# Substitutions in a minibinder against a DUF2513 domain-containing protein

Target, a DUF2513 domain-containing protein from Eubacteriales: MKLNPDCTRALLIAVEKICDINNYFSAPEDLHEVEGDFTHEEIAYHARQCYLAGLFYEYKHPATLYFDVTDLSPKGHEFLANIRSEDIWNSVKTVSTKIGASSLSAITTIASNVVSELIKSYFGIGSSHNI

Starting minibinder: SSSESDEDESALRSIALDAAREALETIANNLSKSGLPDELKKNVPKYGKNLARQLLKIAKEEASSSSSSSSSSSSSS

Predicted complex (target, then binder):
Amino acid sequence: MKLNPDCTRALLIAVEKICDINNYFSAPEDLHEVEGDFTHEEIAYHARQCYLAGLFYEYKHPATLYFDVTDLSPKGHEFLANIRSEDIWNSVKTVSTKIGASSLSAITTIASNVVSELIKSYFGIGSSHNI
Amino acid sequence: SSSESDEDESALRSIALDAAREALETIANNLSKSGLPDELKKNVPKYGKNLARQLLKIAKEEASSSSSSSSSSSSSS
């Protein structure tokens, strides 16, 4: 199945919303929390991709449409924070397409670097001070 | 042409630079609509170079990882 970044983002938002010290995200029970027109199969596929990219702390997948996510990993929280803005998310997707780096691991790294350089340019810190 | 890898890398560097500047400029323009100062836009060309270097690294790693994965045949485990 082709990676759908918007399904990934919607899933991360749902996991963040559900997961805390008392609650896990459990499919199929919590799949309705994933906003958008995504099938359960598509969501389950992207849950595996998120885990392989290190975005989940703990993940169990006993069957195709059954999975549990304990929480976002620290990397998962950082990535979601970086792409929460629709403007940043749209730019990240465009950059991914332009440079031909469409893996979820590449997208998370792109998002981190876009936000990092945006912060530097906003506060005037970084490369120009290396002279 | 004396080197294909030099031409390919030069093309990839140009793509990365364009993508980096476009991303930062687009975000800066949207933030300006929210009342943020033009100083952010002024810094885009400078910090766009830093971002482009990182994007080039990502693109090279993506290509290398995909090629390596294909070559080694991960079926062994």

All structures and outcomes here are computed, not measured in an assay.

## Contacts from both binder helices

Round 1 changes binder Ile15 to Leu, Leu24 to His and Tyr47 to Leu. On the target, Ile15 touches Lys98 and Ile99, Leu24 meets Leu118, and Tyr47 lies against Lys120, Ser121, Gly124 and Gly126. The predicted loss is large, with no reliable binding mode. A polar histidine beside target Leu118 and removal of the tyrosine may both contribute.

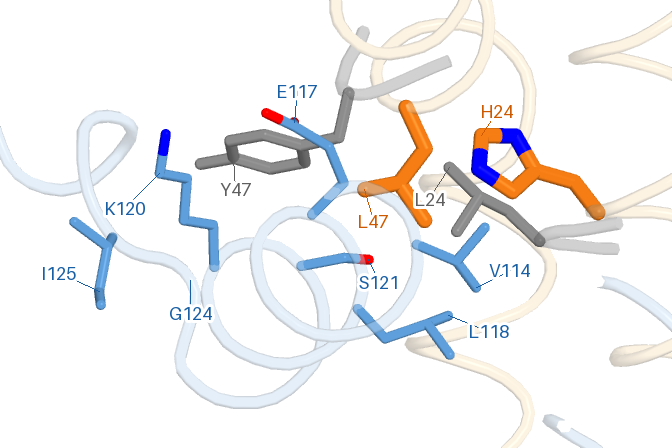
Tyr47 to Leu and Leu24 to His near target Leu118, Lys120 and Ser121, with old side chains gray, new ones orange and target residues blue. Throughout, dashed lines are the polar contacts of just the one model drawn; the discussion ignores those that don't recur across predictions.

Round 2 changes Ala16 to Pro, Ile27 to Leu and Leu31 to Ile. Ile27 rests on target Ile88, Ser91 and Leu118, while Ala16 and Leu31 graze target Ile99 and Leu118, respectively. The predicted effect is strongly negative, and the binder's placement becomes uncertain. Proline, which disrupts helical hydrogen bonding, is a plausible cause.

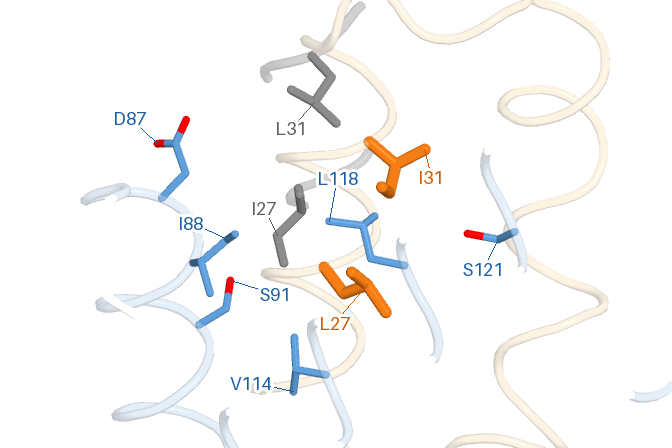
Ile27 to Leu and Leu31 to Ile, overlaid on the earlier pose, near target Ile88, Ser91 and Leu118.

Round 3 changes Glu22 to Tyr, Lys46 to Leu, Tyr47 to Thr and Leu55 to Tyr. Glu22 forms a salt bridge with target Lys98, Lys46 and Tyr47 reach the target's C-terminal loop, and Leu55 covers target Val95, Ile99 and Ile110. The set is predicted to be deleterious. No dependable complex emerges, perhaps because a charge pair is removed and a hydrophobic patch crowded.

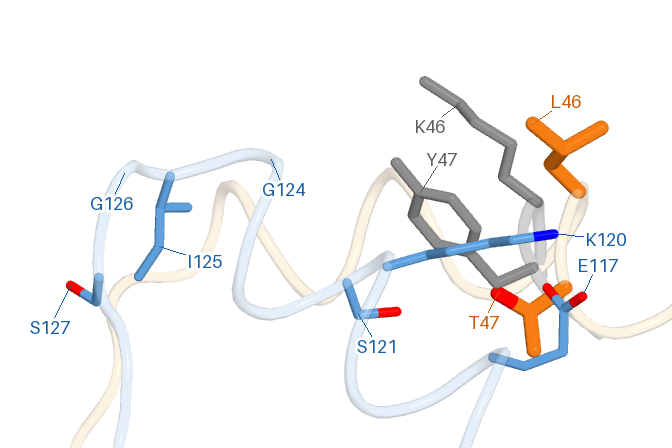
Tyr47 to Thr and Lys46 to Leu near target Lys120, Ser121 and Gly126.

## The first helix and its neighbors

Round 4 changes Ser3 to Glu, Leu24 to Met, Ile27 to Leu and Ser34 to Arg. Neither serine has a persistent contact, while Leu24 and Ile27 share target Leu118. The result is a predicted gain, and this variant replaces the start as the working design. Met24 now meets target Glu117, and Leu27 adds target Asp87 to the earlier contacts; Glu3 and Arg34 find no steady partner. Better packing may be responsible, though no substitution is isolated.

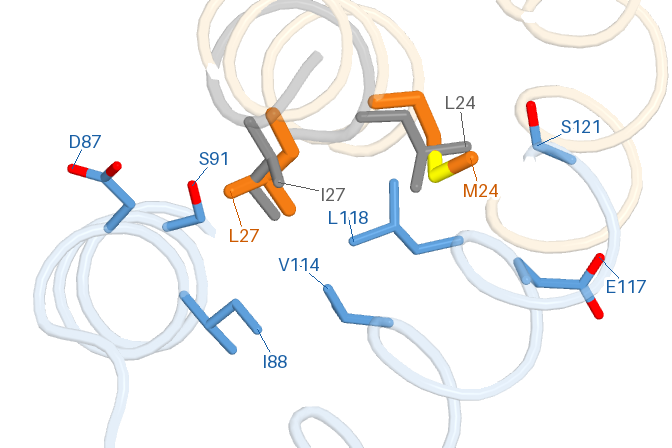
Ile27 to Leu and Leu24 to Met near target Asp87, Glu117 and Leu118.

Round 5 changes Ala19 to Ser, Leu27 to Met and Ala59 to Lys. The alanines touch target Lys98 and Ile99, respectively, and Leu27 lies between target Ile88 and Leu118. A large predicted loss follows, without a settled pose. A long, charged lysine may fit poorly against target Ile99.

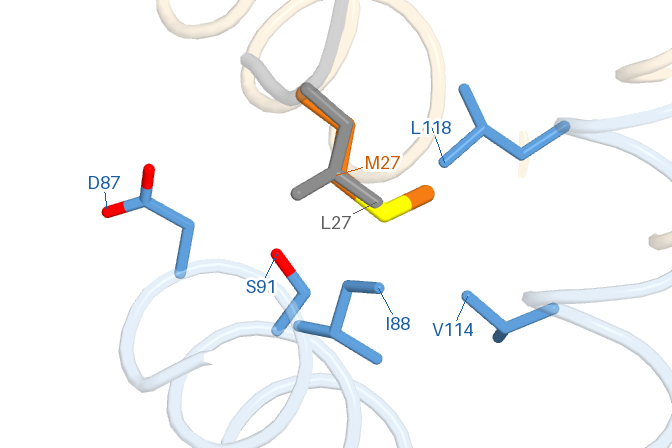
Leu27 to Met near target Ile88, Ser91 and Leu118.

Round 6 changes Ala19 to Leu, Glu22 to Met, Met24 to His and Leu40 to Phe. On the target, the first two engage Lys98, Met24 touches Glu117, and Leu40 meets Ser121 and Tyr122. The combination is expected to reduce affinity sharply. The model cannot place the binder reliably, possibly reflecting added bulk and the missing salt bridge.

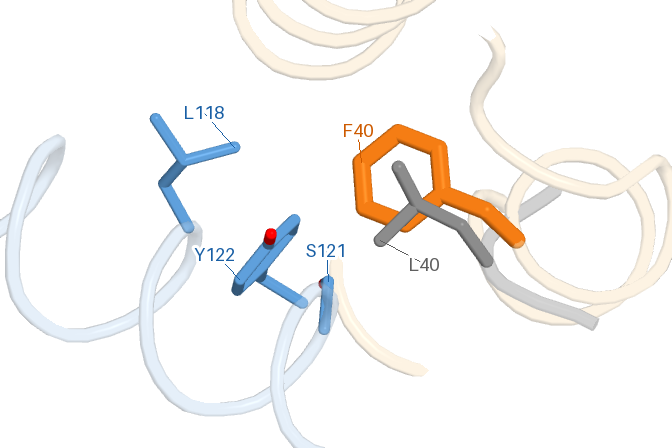
Leu40 to Phe near target Leu118, Ser121 and Tyr122.

Round 7 changes Ala19 to Asn, Leu27 to Ile, Leu40 to Trp and Leu51 to Gln. The first three adjoin target Lys98, Ile88 and Tyr122, respectively; Leu51 contacts target Asn113, Val114 and Glu117. The predicted effect is strongly negative, leaving no trustworthy pose. Polar amides at packed positions, or the bulky tryptophan, could explain it.

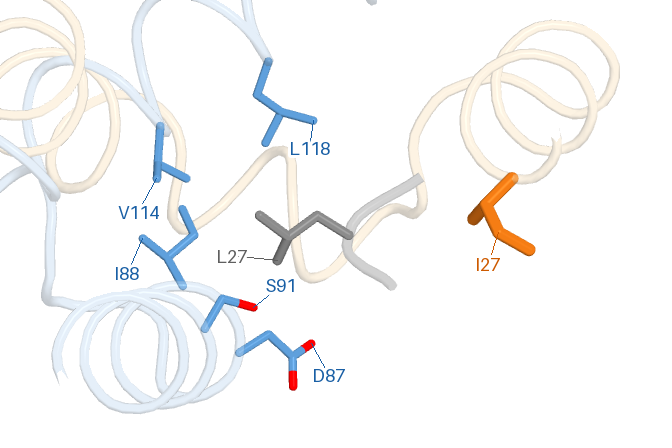
Leu27 to Ile, overlaid on the earlier pose, near target Asp87, Ile88 and Leu118.

## The second helix and the connecting loop

Round 8 changes Tyr47 to Phe, Ile58 to Met and Glu62 to Asp. Tyr47 hydrogen-bonds to the backbone of target Ile125, and Glu62 to target Ser103. Ile58 sits among target Ile99, Ala106, Thr109 and Ile110. These conservative substitutions bring a large predicted loss and an unresolved binding mode. Phenylalanine lacks the hydroxyl and aspartate has less reach, so both bonds may suffer.

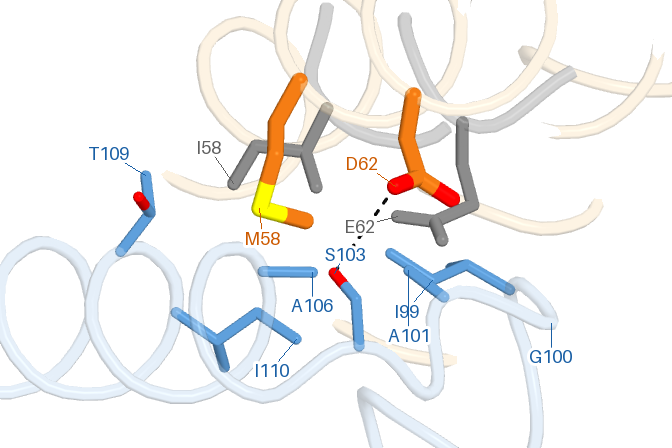
Ile58 to Met and Glu62 to Asp near target Ile99, Ser103 and Ile110.

Round 9 changes Ala20 to Gly, Met24 to Leu and Leu36 to Met. Ala20 has no regular partner, Met24 touches target Glu117, and Leu36 touches target Tyr122. The set is predicted to be neutral and is not kept. Leu24 reaches target Glu117 and Leu118, and binder Gln54 gains hydrogen bonds to target Asn113 and Glu117, perhaps offsetting the contact lost by Met36.

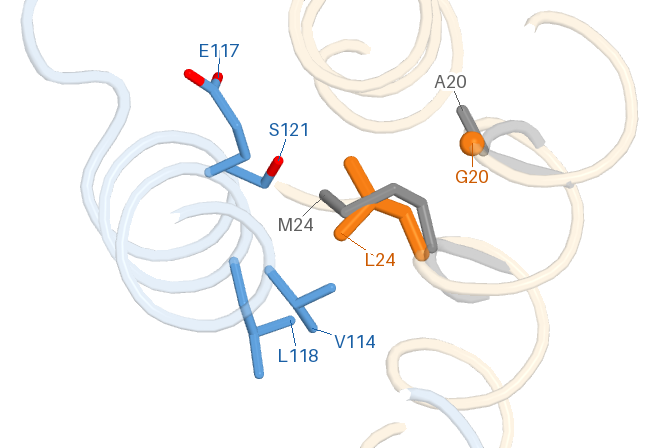
Met24 to Leu and Ala20 to Gly near target Val114, Glu117 and Leu118.

Round 10 changes Tyr47 to Phe, Gln54 to Val, Ile58 to Met and Glu62 to Ala. Gln54 lies against target Asn113, and the others start with the contacts described in round 8. The predicted effect is negative. The hydrogen bonds to target Ile125 and Ser103 disappear, Met58 misses target Ile99, and binder Leu51 leaves target Glu117. These losses probably share the cost.

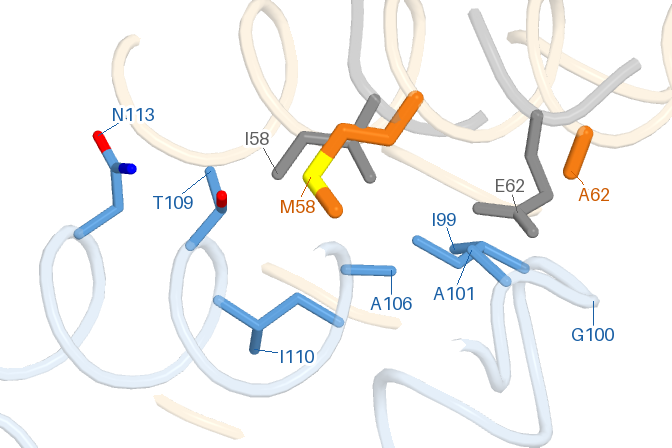
Ile58 to Met and Glu62 to Ala near target Ile99, Ala101 and Ala106.

Round 11 changes Glu22 to Arg, Asn50 to Thr and Leu55 to Met. Their target partners are, respectively, Lys98, Glu117 and the patch of Val95, Ile99 and Ile110. The variant is predicted to be strongly deleterious and has no reliable pose. Replacing a salt bridge with like charges is a likely contributor.

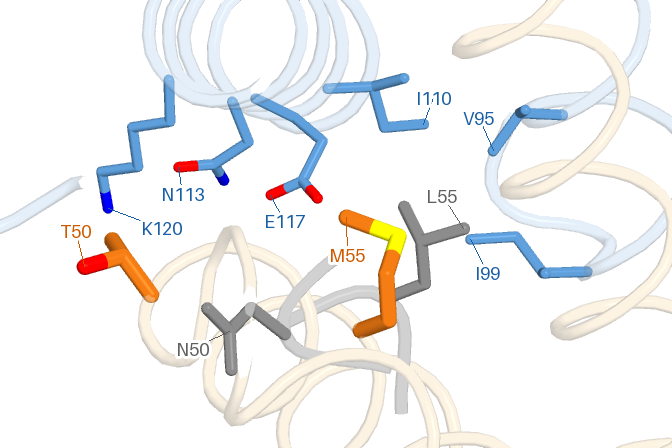
Leu55 to Met and Asn50 to Thr near target Val95, Ile99, Ile110 and Glu117.

Round 12 changes Leu36 to Lys, Leu51 to Phe and Ala59 to Tyr, at positions touching target Tyr122, Val114 and Ile99, respectively. Predicted affinity falls steeply, and the complex is poorly defined. The aromatic rings may be too large for this face of the second helix.

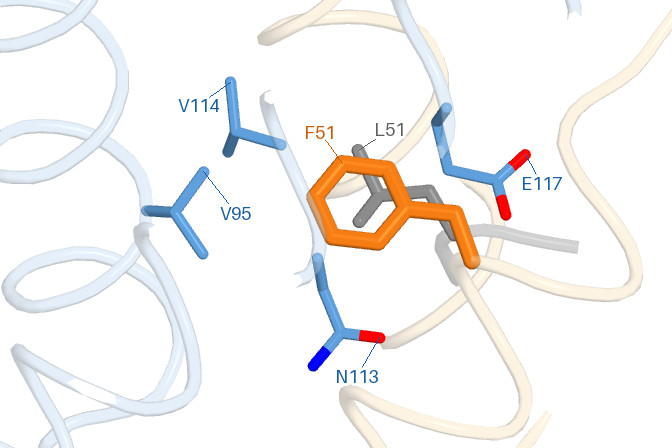
Leu51 to Phe near target Asn113, Val114 and Glu117.

Round 13 changes Leu27 to Tyr, Asn43 to His and Leu55 to Ile. Asn43 hydrogen-bonds to the backbone of target Ser121, while the leucines occupy the patches around target Ile88 and Ile99. The predicted loss is large, with no convincing placement. Crowding at position 27, a disturbed hydrogen bond or altered branching at 55 could each matter.

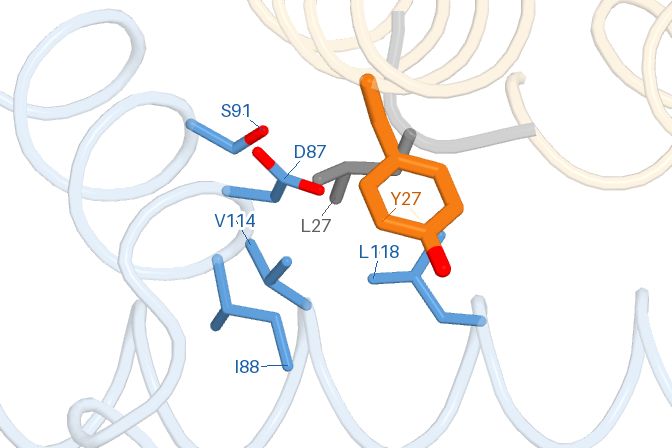
Leu27 to Tyr near target Ile88, Ser91 and Leu118.

Round 14 changes Asp18 to Glu, Leu36 to Ala and Leu40 to Met. Asp18 forms a salt bridge with target Lys98, and both leucines touch target Tyr122. The set is predicted to be beneficial and enters the working design. Glu18 only brushes target Lys98, Ala36 keeps its contact, and Met40 adds target Leu118. Binder Met24 also reaches that leucine, binder Pro37 meets target Tyr122, and binder Gln54 hydrogen-bonds to target Asn113. A smaller loop residue and a flexible methionine may together let this region seat more closely.

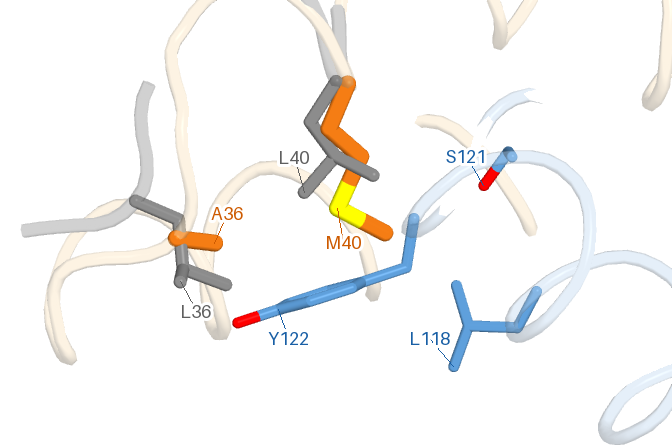
Leu40 to Met and Leu36 to Ala near target Leu118, Ser121 and Tyr122.

## The helical contact face and outlying positions

Round 15 changes Ser10 to Lys, Arg53 to Asp and Ser73 to Ala, all at positions without lasting target contacts. The predicted effect is neutral, and the working design stands. The new residues also stay free, which probably explains the tolerance. Elsewhere, binder Ile15 gains contact with target Lys98, and binder Gln54 loses its bond to target Asn113.

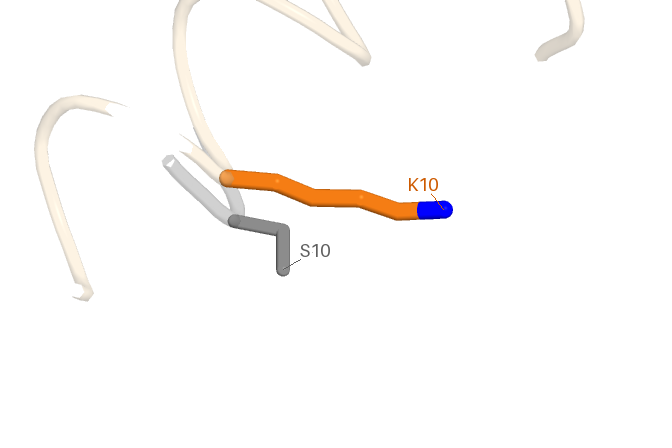
Ser10 to Lys, with no target residue close enough to draw.

Round 16 changes Asn30 to Lys, Ile58 to Val and Ser73 to Ala. Asn30 hydrogen-bonds to target Asp87, Ile58 sits by target Ile99 and Ile110, and Ser73 is free. Expected affinity is essentially unchanged, and the set is not adopted. Lys30 forms a salt bridge with the same aspartate and Val58 keeps the isoleucine's partners, suggesting an even exchange.

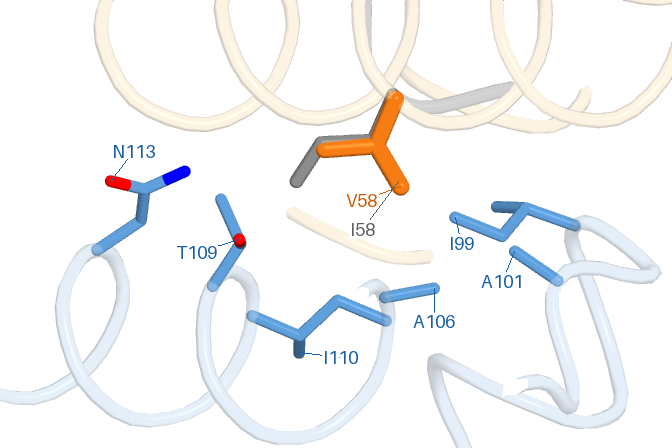
Ile58 to Val near target Ile99, Ala106, Thr109 and Ile110.

Round 17 combines Ile58 to Val and Ser73 to Ala with Ser75 to Glu. Only Ile58 contacts the target, at the same patch. This too is predicted to be neutral and is left aside. Val58 again preserves the contacts, so the smaller branched side chain appears sufficient.

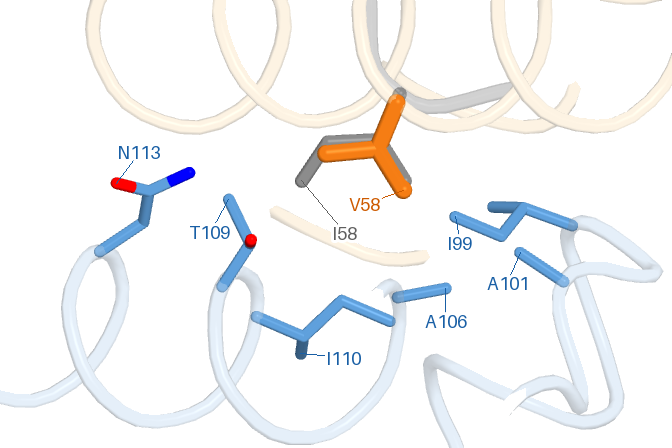
Ile58 to Val beside target Ile99, Ala106 and Ile110.

Round 18 changes Asp8 to Ala, Leu27 to Ile, Tyr47 to Gln and Ser66 to Gln. Only Leu27 and Tyr47 engage the target, around its Ile88 and Ile125, respectively. Little change is predicted, and the working design stays. Ile27 loses target Asp87, against which binder Asn30 now rests, and binder Leu31 loses target Leu118. Gln47 retains the backbone bond to target Ile125, suggesting that this bond matters more than the ring.

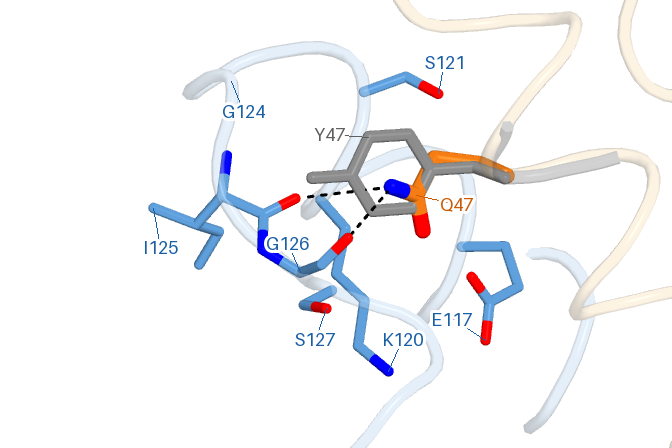
Tyr47 to Gln near target Glu117, Lys120, Ser121 and Ile125.

Round 19 changes Glu22 to Leu, Leu55 to Glu, Ile58 to Ala and Glu62 to Gln. Glu22 and Glu62 pair with target Lys98 and Ser103, while Leu55 and Ile58 cover target Ile99 and Ile110. The predicted effect is strongly negative, and no credible pose remains. Likely causes include a charge in the hydrophobic patch, reduced packing and the missing salt bridge.

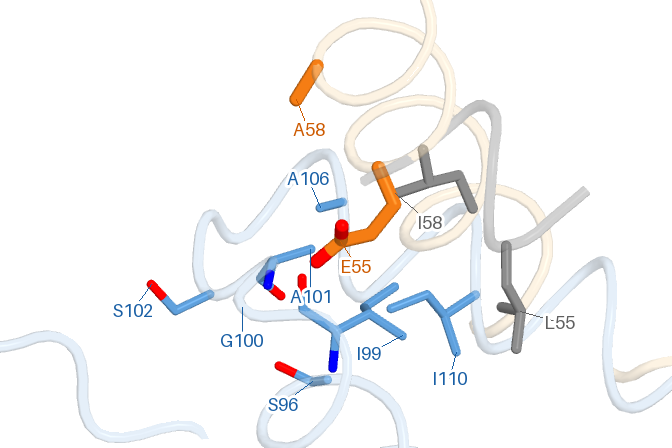
Leu55 to Glu and Ile58 to Ala, overlaid on the earlier pose, near target Ile99, Ala106 and Ile110.

## The whole interface

The best design comes from round 14 and shows a large predicted gain over the start. It carries Ser3 to Glu, Asp18 to Glu, Leu24 to Met, Ile27 to Leu, Ser34 to Arg, Leu36 to Ala and Leu40 to Met. In its model, Arg34 also forms a salt bridge with target Asp87.

Final minibinder: SSEESDEDESALRSIALEAAREAMETLANNLSKRGAPDEMKKNVPKYGKNLARQLLKIAKEEASSSSSSSSSSSSSS

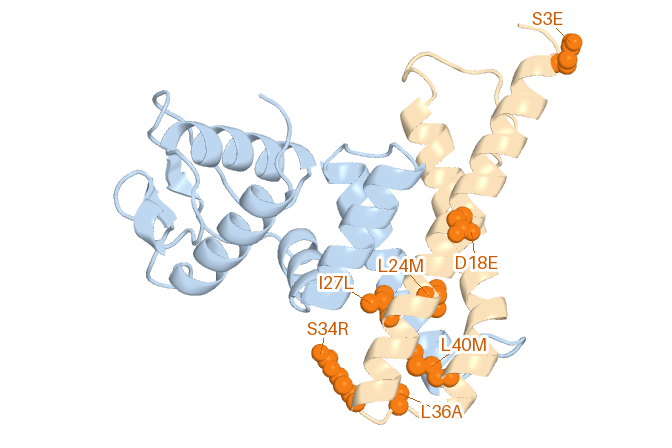
The final complex, with the target pale blue, the binder pale orange and side chains that differ from the start as orange spheres.

Because substitutions come in groups, preferences at single positions are inferences. The predictions favor an aliphatic binder face: Leu51 against target Val114, Leu55 and Ile or Val at 58 over target Ile99 and Ile110, and small alanines at 19 and 59. Around target Leu118 and Tyr122, they favor Met or Leu at binder position 24, Leu or Ile at 27, and Ala36 together with Met40.

At the edges, they favor matched polar groups: Glu22 for target Lys98, Asn or Lys at 30 for target Asp87, Asn43 for target Ser121, Tyr or Gln at 47 for the backbone of target Ile125, and Glu62 for target Ser103. They disfavor combinations that remove these partners, put proline in the first helix, or introduce aromatic bulk or charge into the aliphatic face.